User: The target is a tRNA-uridine aminocarboxypropyltransferase from the bacterial PVC group, possibly just one domain of it. The binder is a nanobody.

Target sequence: MSASHPPTIIVVHPKERKSKCTVQPLRQRDDFVFWKFPRKESEKLTSYVRLGMGGPEISRADAEQGLLVLDGTWRLAEKMEADYQELPVRSLPVWETAYPRVSKQFEDPTAGLATIEAIFIAYHLMGYETEGLLDGYYWADEFLKRNQERLALSE

Starting nanobody: QVQLVESGGGSVQAGGSLRLSCAASGNLSDFYIMGWFRQGPGKEREGVASIYIRVGLTYYTDSVKGRFTISQDNAKNTIYLQMNSLKPEDTAMYFCAGRRKDDDDSSPYLGLNYWGRGTQVTVSS

A model of the two together, with the target as the first chain:
């Protein structure tokens, strides 16, 4: 457990392909805990917020809370959401992804974040240490470049 | 292409009520999440309330909890925002927005990809 916040919990659906999973490098870190979905215990998490859509934006007001993240596509995450519905939800502001998933048929400028990008933004806004977080992310430099104005304004 | 059209805005005195509607031109069940956002003069846009369409879970920003209620009517392909006990600080342009379900490559951290043009709410003291 880190000195400044509870460990980040990443819930992984068994059908999520490892080759698409941007958070695999985090398995080596002591401040991340990976849970397989589904969990059998009725464990109740306290002092955690869930990263998602539609809730209040995550901020430094959440700094004492742990972060729970659902790793998977919207379809897989939709199946997991019910198990964590008691957690407060926090959303992210609009940042630009560097993760390539654009079909040759169209480009979506509002394309969503990769899971590691979402975690980085959440950490940045919560005031968590982000050093080393993107080390295993192939698109890290492009992601940081595309969002450099946003990073500068969040000081 | 799906369109979101807000209605129900207007002027009201503090303490009053308004009900906003957001009609979708397609099936509401095609959305993963929908919600209401607002932008006051000189302010950034902020989330107000949201609803996960399939499971019915709702979320509210702290400043509106207990006063605002988001709901859905799938037969009419519409979501609502019931706004009670309105305050001057609720004055803003209110936008309906949503994220439609995509192929397996979509992630739950995608931005909202459908936005209405907004409806003005003005609360006078």
């Amino acid at each position: 457990m880190s000195a400044s916040h509870p460990p980040t919990i990443i819930v992984v659906h068994p059908k999520e392909r490892k080759s698409k999973c941007t958070v695999q490098p985090l398995r080596q870190r002591d401040d991340f805990v990976f849970w397989k979905f589904p969990r059998k215990e009725s464990e109740k998490l306290t002092s955690y917020v869930r990263l998602g859509m539609g809730g209040p934006e995550i901020s430094r007001a959440d700094a004492e809370q742990g972060l729970l993240v659902l790793d998977g596509t919207w379809r897989l995450a939709e199946k997991m959401e019910a198990d964590y519905q008691e957690l407060p939800v926090r959303s992210l502001p609009v940042w630009e992804t560097a993760y390539p998933r654009v079909s040759k048929q169209f480009e979506d400028p509002t394309a969503g974040l990769a899971t590691i990008e979402a975690i980085f933004i959440a950490y940045h806004l919560m005031g968590y240490e982000t050093e080393g977080l993107l080390d295993g992310y192939y698109w890290a430099d492009e992601f940081l470049k595309r969002n450099q104005e946003r990073l500068a304004l969040s000081e | 292409q799906v369109q979101l059209v807000e209605s129900g805005g207007g002027s009201v005195q503090a303490g009053g009520s308004l009900r906003l509607s957001c009609a979708a031109s397609g099936n509401l069940s095609d959305f993963y999440i929908m919600g209401w956002f607002r932008q006051g003069p000189g302010k950034e846009r902020e989330g107000v309330a949201s609803i996960y369409i399939r499971v019915g879970l709702t979320y509210y920003t702290d400043s509106v909890k207990g006063r605002f209620t988001i709901s859905q009517d799938n037969a009419k392909n519409t979501i609502y925002l019931q706004m009670n006990s309105l305050k001057p600080e609720d004055t803003a342009m209110y936008f309906c927005a949503g994220r439609r379900k995509d192929d397996d490559d979509s992630s739950p951290y995608l931005g909202l990809n459908y936005w209405g043009r907004g409806t003005q709410v003005t609360v006078s003291s």

What does the site look like?

Expert: On the target, it spans a helical stretch with W74, R75, E78 and E81, strand residues L51, V69 and L70, and loops carrying M53, R101 and T110 to A114. Numbering is sequential along each chain, not by an antibody scheme. All structures and outcomes here are model predictions, with no experimental test behind them. Each variant is compared with the baseline, the best design up to that point.

User: What does K101->P + S107->Y + L110->F do in CDR3? K101 lies against target W74 and forms a salt bridge with E78, S107 hydrogen-bonds to the target's L113 backbone, and L110 touches target G112.

Expert: The score hardly changes, and the baseline stays. In a shifted pose, proline keeps target W74, tyrosine hydrogen-bonds to target E81, and phenylalanine meets target V94, T110 and L113. These contacts may offset the lost salt bridge.

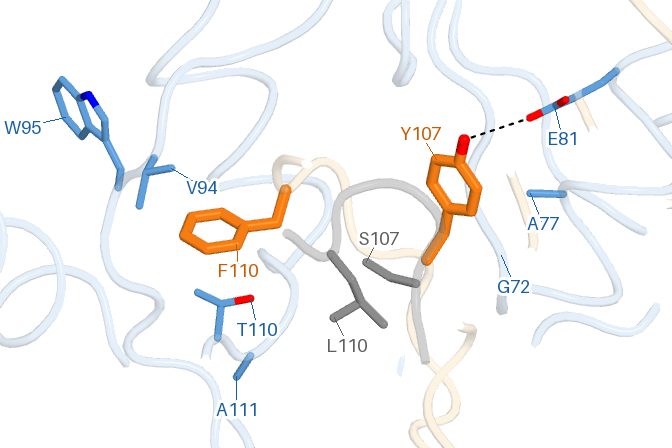
S107->Y + L110->F near target A77, E81 and V94, with old side chains gray, new ones orange and target residues blue. Here and below, any dashes link polar atoms that lie close in one sampled model; only those that persist from model to model count as bonds in the text.

User: And Y52->Q + Y59->K + K101->I? In CDR2, Y52 hydrogen-bonds to the target's M53 backbone and rests on E81, while Y59 touches target V89. K101 pairs with target E78.

Expert: This comes out far behind in the prediction, with no reliable placement of the nanobody. Removing both aromatic rings and the salt bridge may cost too much at once.

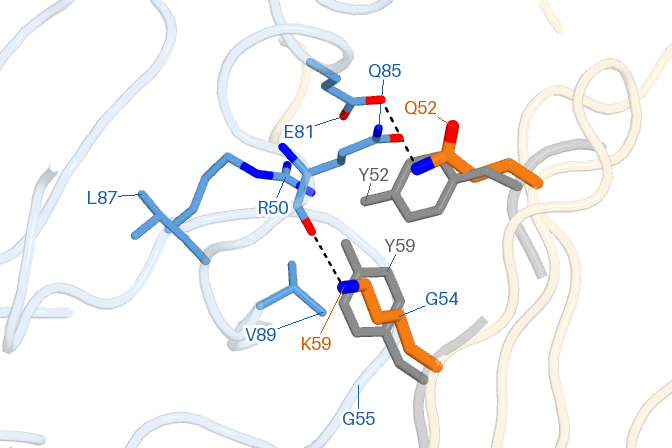
Y59->K + Y52->Q with target R50, E81 and V89.

User: What about D104->W + S107->Y + Y109->E? D104 forms a salt bridge with target R75, and S107 bonds to target L113. Y109 nestles among target L51, V69 and A118, hydrogen-bonding to the L70 backbone.

Expert: The modelled interface deteriorates sharply, and the pose is uncertain. Tyrosine at 107 is tolerated in the earlier combination, so suspicion falls on the others, especially a glutamate facing a hydrophobic pocket.

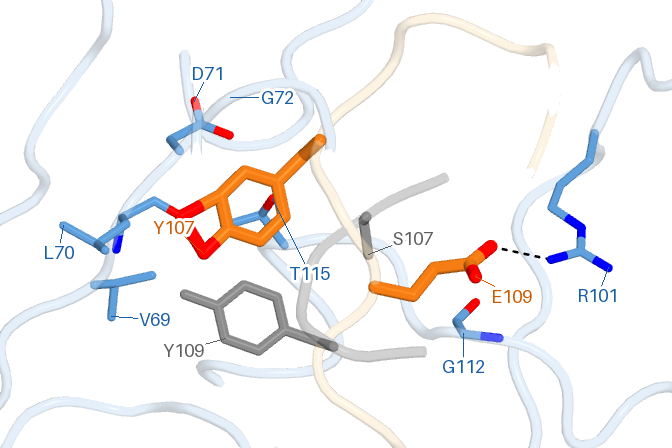
Y109->E + S107->Y with target V69, L70 and R101.

User: How does D104->Y + Y109->M fare, changing the same partner of target R75 and the same pocket residue?

Expert: It is inferior by the score, and no dependable pose emerges. Methionine is hydrophobic but cannot reproduce tyrosine's hydroxyl bond, and position 104 loses its charge. Either could matter.

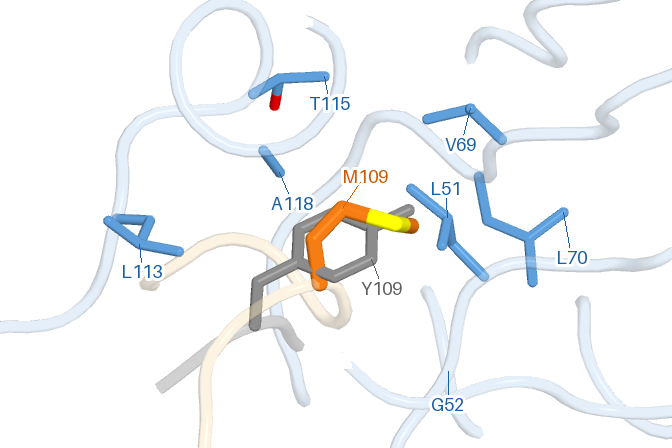
Y109->M with target L51, V69, L70 and A118.

User: What follows from L57->Y + N113->Y? L57, in CDR2, touches target Q85, and N113, in CDR3, only grazes target T110.

Expert: The pair is expected to reduce affinity. The model cannot place the binder with confidence, so contacts offer no explanation.

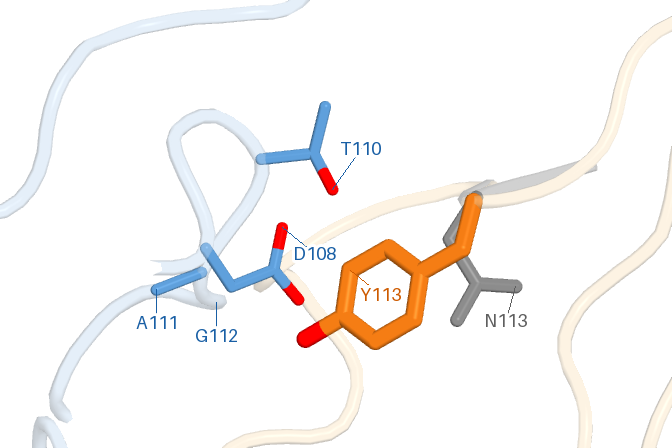
N113->Y, laid onto the earlier design's pose, near target D108 and T110.

User: And Y32->I + Y59->W? Y32, in CDR1, lies against target W74, E78 and E81 and hydrogen-bonds to E81. Y59 touches target V89.

Expert: This variant falls behind in the prediction, without a trustworthy pose. Isoleucine lacks the ring and hydroxyl that engage the target helix, though tryptophan's bulk could also contribute.

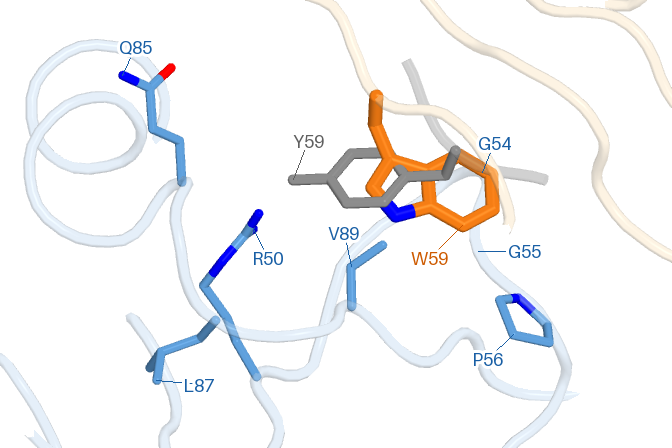
Y59->W with target G55, P56 and V89.

User: What about K101->P + P108->L? K101 contacts target W74 and E78, and P108 sits against target W74 and A77.

Expert: The two designs are about level by the score, so the baseline stands. Proline at 101 still touches target W74, while leucine adds target L70 and T73. Again the E78 salt bridge seems dispensable, at least alongside other replacements.

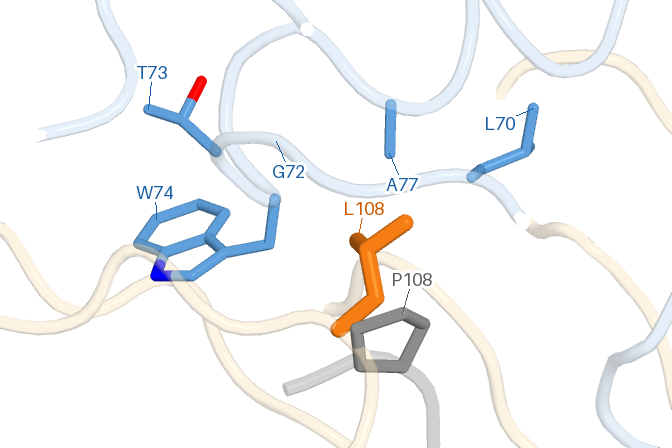
P108->L with target L70, T73, W74 and A77.

User: What does L110->G + G111->A do? L110 touches target G112, and G111 has only glancing contact with target M53, T110 and G112.

Expert: The modelled interface improves greatly, and this becomes the baseline. Alanine rests on target V94, while glycine merely brushes its surroundings. Binder R99 gains a hydrogen bond to the target's T110 backbone, and binder D104 reaches target R101. Removing leucine may let CDR3 settle more closely, but neither replacement is seen alone.

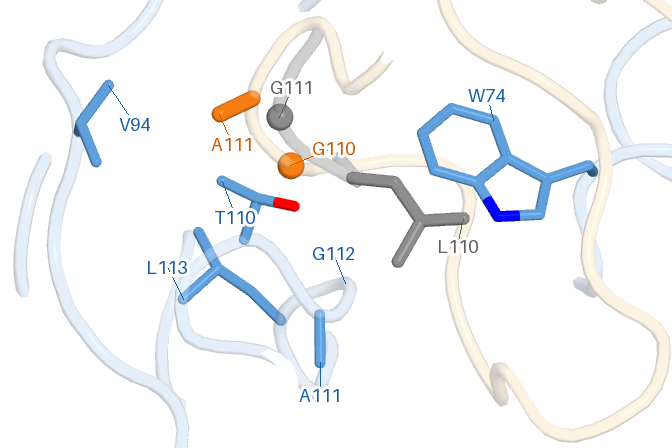
L110->G + G111->A with target W74, V94, T110 and G112.

User: From there, what about S106->I + Y109->P? S106 now touches target K20 and Y99. Y109 fills its pocket and bonds to the backbones of target L70 and L113.

Expert: That is predicted to destabilize the complex severely. The pose shifts, with isoleucine on target T73 and W74 and proline on target G52 and M53. Binder Y32 also loses target E81. Proline has neither the reach for the pocket nor a backbone NH, which plausibly unseats the loop.

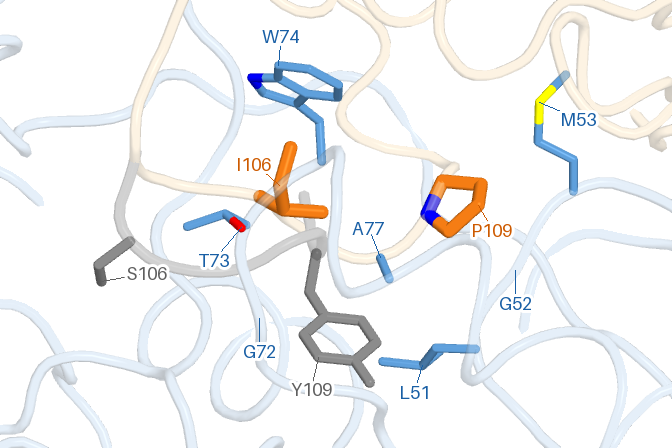
Y109->P + S106->I, with the old binder laid onto the new pose, near target M53, T73 and W74.

User: And D102->E + D103->Q + G110->I? D102 skims target W74, D103 forms a salt bridge with target R75, and G110 lies lightly against target M53, W74, G112 and L113.

Expert: It is far inferior by the score, with no credible pose. Glutamine gives up the charge pairing, and a branched side chain at 110 may crowd the resettled loop.

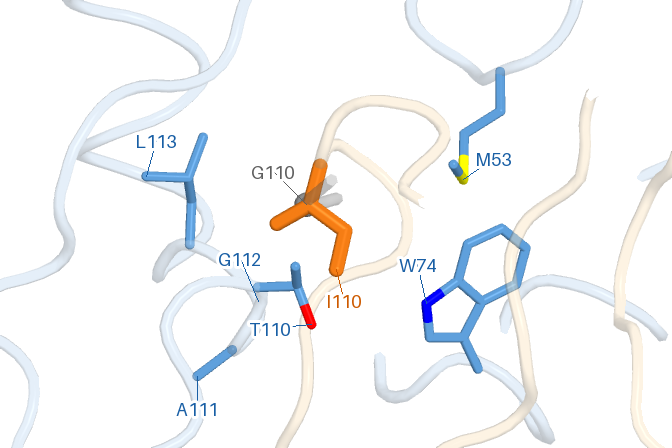
G110->I with target M53, W74, G112 and L113.

User: How about D104->E + S106->P? D104 rests against target R101 and V102, and S106 against target K20 and Y99.

Expert: These replacements are expected to enhance affinity, and both are carried forward. Glutamate forms a salt bridge with target R101 and hydrogen-bonds to target S103. Proline lies against target Y99, L113 and A114. Longer reach and a stiffer loop could both help.

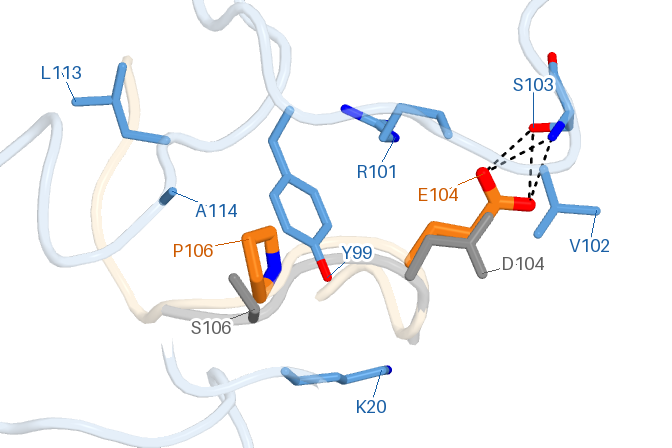
S106->P + D104->E with target Y99, R101, S103 and L113.

User: What happens with S107->R + Y109->G? S107 bonds to the target's L113 backbone and touches A114 and T115, while Y109 occupies the pocket at target L51, V69 and A118.

Expert: The variant comes out far behind in the prediction. Arginine forms salt bridges with target E16 and D71, but glycine leaves the pocket empty, and both positions lose their bonds to target L113. The new charge pairs apparently cannot repay that.

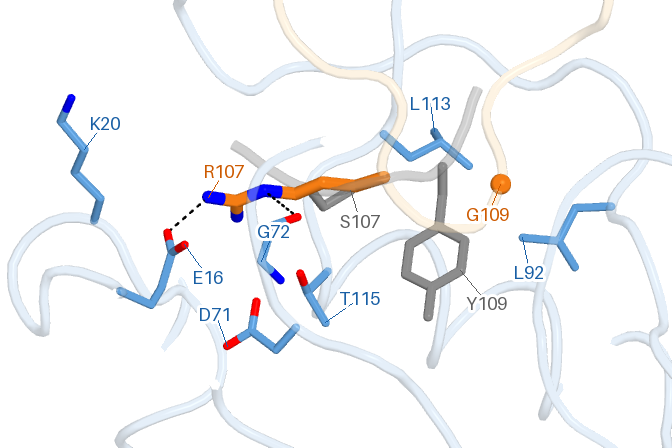
S107->R + Y109->G with target E16, D71 and L113.

User: And I33->W + S107->T? I33, in CDR1, touches target M53, and S107 lies along target L113 to T115.

Expert: The modelled interface deteriorates. Threonine preserves serine's contacts and tryptophan adds target G54, but binder Y32 and V55 lose their packing against target E81. The larger ring may push them off the helix.

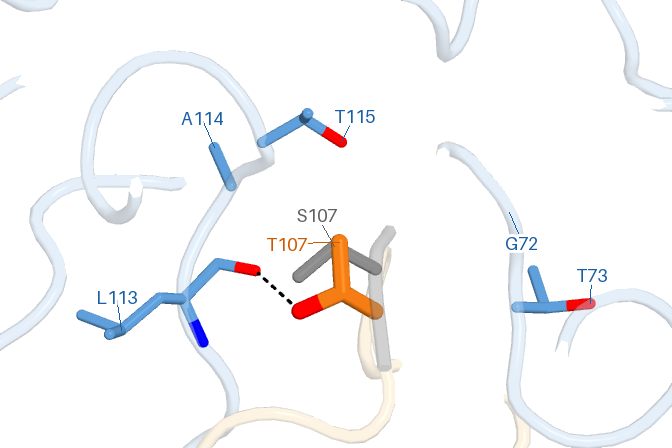
S107->T with target L113, A114 and T115.

User: What about I33->F + A111->F + N113->H? I33 touches target M53, A111 touches target V94 and T110, and N113 also meets target T110.

Expert: The set is predicted to destabilize the complex. The phenylalanines keep target M53 and V94, but positions 111 and 113 lose target T110. Binder Y32 again slips from target A77 and E81, and binder Y52 loses its bond to target M53. Extra bulk seems to disturb the fit.

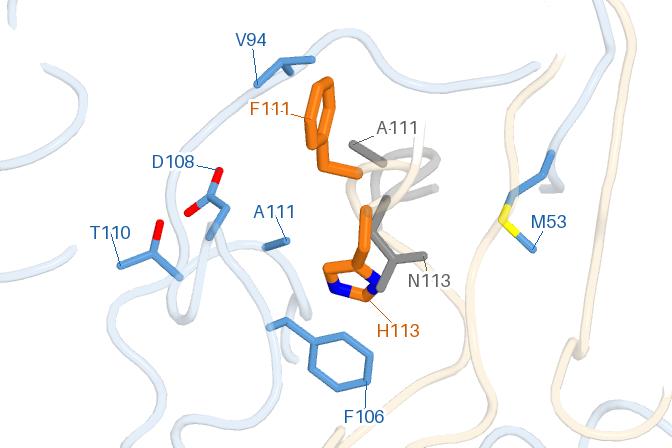
A111->F + N113->H with target V94, D108 and T110.

User: How does K101->G + Y109->L + G110->H fare? K101 contacts target W74 and E78, near the like-charged R75. Y109 holds the pocket, and G110 brushes target M53, W74 and G112.

Expert: A large reduction in affinity is expected. Glycine scarcely reaches target W74, and histidine bonds to the backbones of target W95, T110 and A111. Leucine retains target L51 and A118 but loses V69 and the L70 hydrogen bond, so incomplete filling of the pocket is one likely cost.

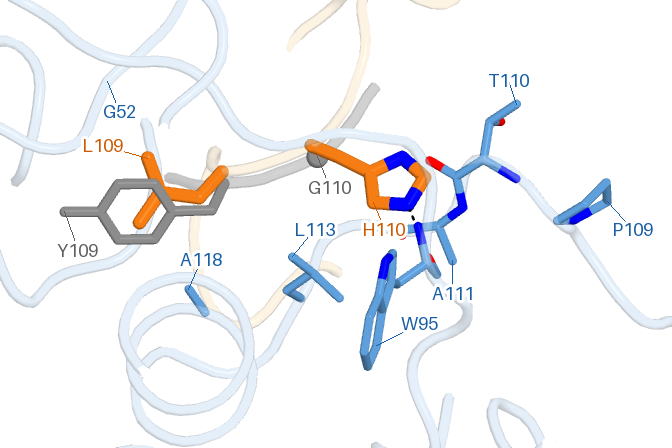
Y109->L + G110->H with target W95, T110, L113 and A118.

User: And D102->Y + D103->S? These aspartates form salt bridges with target R101 and R75, respectively.

Expert: The result is inferior by the score. Tyrosine reaches target F106 and D108 and bonds through its backbone to target W74, while serine has no lasting contact. Both salt bridges vanish, suggesting that these arginines are better met by acids.

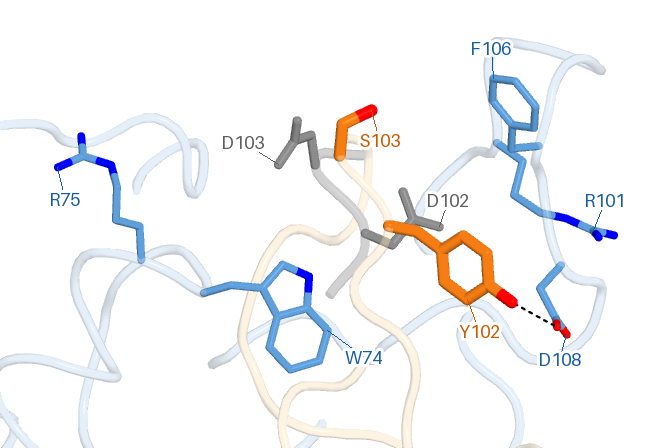
D102->Y + D103->S with target R75, R101, F106 and D108.

User: What does Y52->D + S107->G + L112->F do? Y52 bonds to the target's M53 backbone and rests on E81, S107 lies along target L113 to T115, and L112 touches target M53.

Expert: It comes out ahead in the prediction and becomes the baseline. Glycine makes a backbone-to-backbone hydrogen bond with target L113, and phenylalanine stays on target M53. Aspartate sits near target E81, an unfavorable pairing of like charges. A closer backbone fit or better packing on methionine may outweigh that, though the contacts do not settle it.

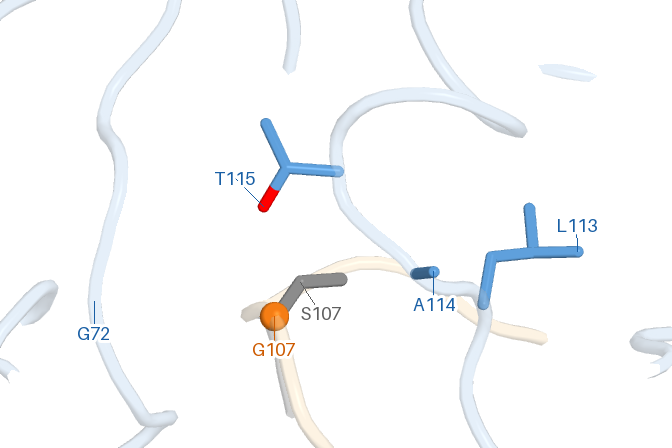
S107->G with target G72, L113, A114 and T115.

User: And Y32->F + G107->N? Y32 lies against target W74, A77 and E78 and hydrogen-bonds to E81. G107 has its backbone bond with target L113.

Expert: The modelled interface deteriorates drastically, and the pose becomes unreliable. Phenylalanine cannot make the E81 hydrogen bond, and asparagine may disturb the backbone pairing. Their effects cannot be separated.

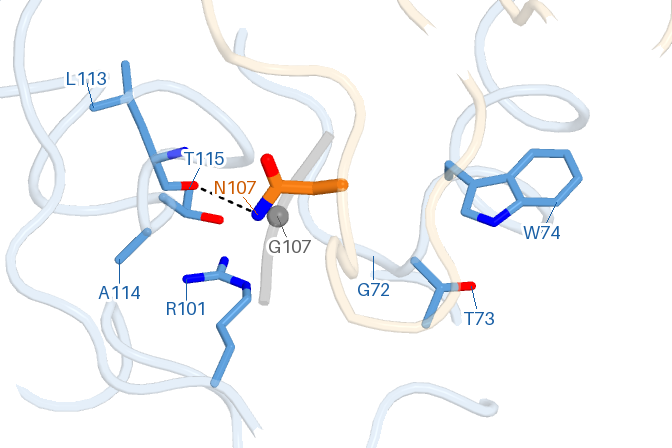
G107->N with target G72, L113, A114 and T115.

User: Which design is best overall?

Expert: The one carrying Y52->D + D104->E + S106->P + S107->G + L110->G + G111->A + L112->F. It is far superior to the start by the score, and its interface is predicted with confidence.

Final nanobody: QVQLVESGGGSVQAGGSLRLSCAASGNLSDFYIMGWFRQGPGKEREGVASIDIRVGLTYYTDSVKGRFTISQDNAKNTIYLQMNSLKPEDTAMYFCAGRRKDDEDPGPYGAFNYWGRGTQVTVSS

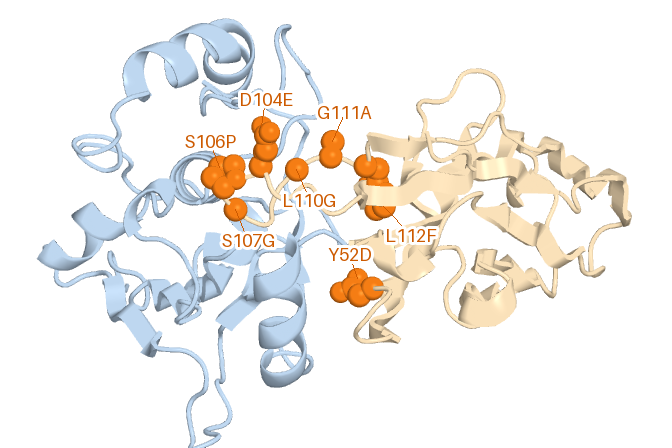
The whole final complex, with the target pale blue, the binder pale orange and side chains that differ from the start as orange spheres.

User: What does this target want from a binder?

Expert: The predictions favor a closely fitted CDR3, with tyrosine at binder position 109 filling the pocket of target L51, V69 and A118 and bonding to the L70 backbone. Every variant replacing it falls behind, though always with other changes. Around it, they favor compact binder residues: proline at 106, glycine at 107 and 110, and alanine at 111. Acids at binder positions 102 to 105 complement target R75 and R101.

Binder Y32 offers a ring for target W74 and a hydroxyl for target E81, while binder I33 and F112 give target M53 hydrophobic cover. Binder positions 101 and 108 appear more tolerant.

The predictions argue against emptying the pocket, neutralizing the acidic stretch, putting aromatic bulk at binder position 33, or enlarging binder positions 110 and 111 once the loop has settled. These are inferences from combined replacements, and new contacts often fail to make up for the ones they displace.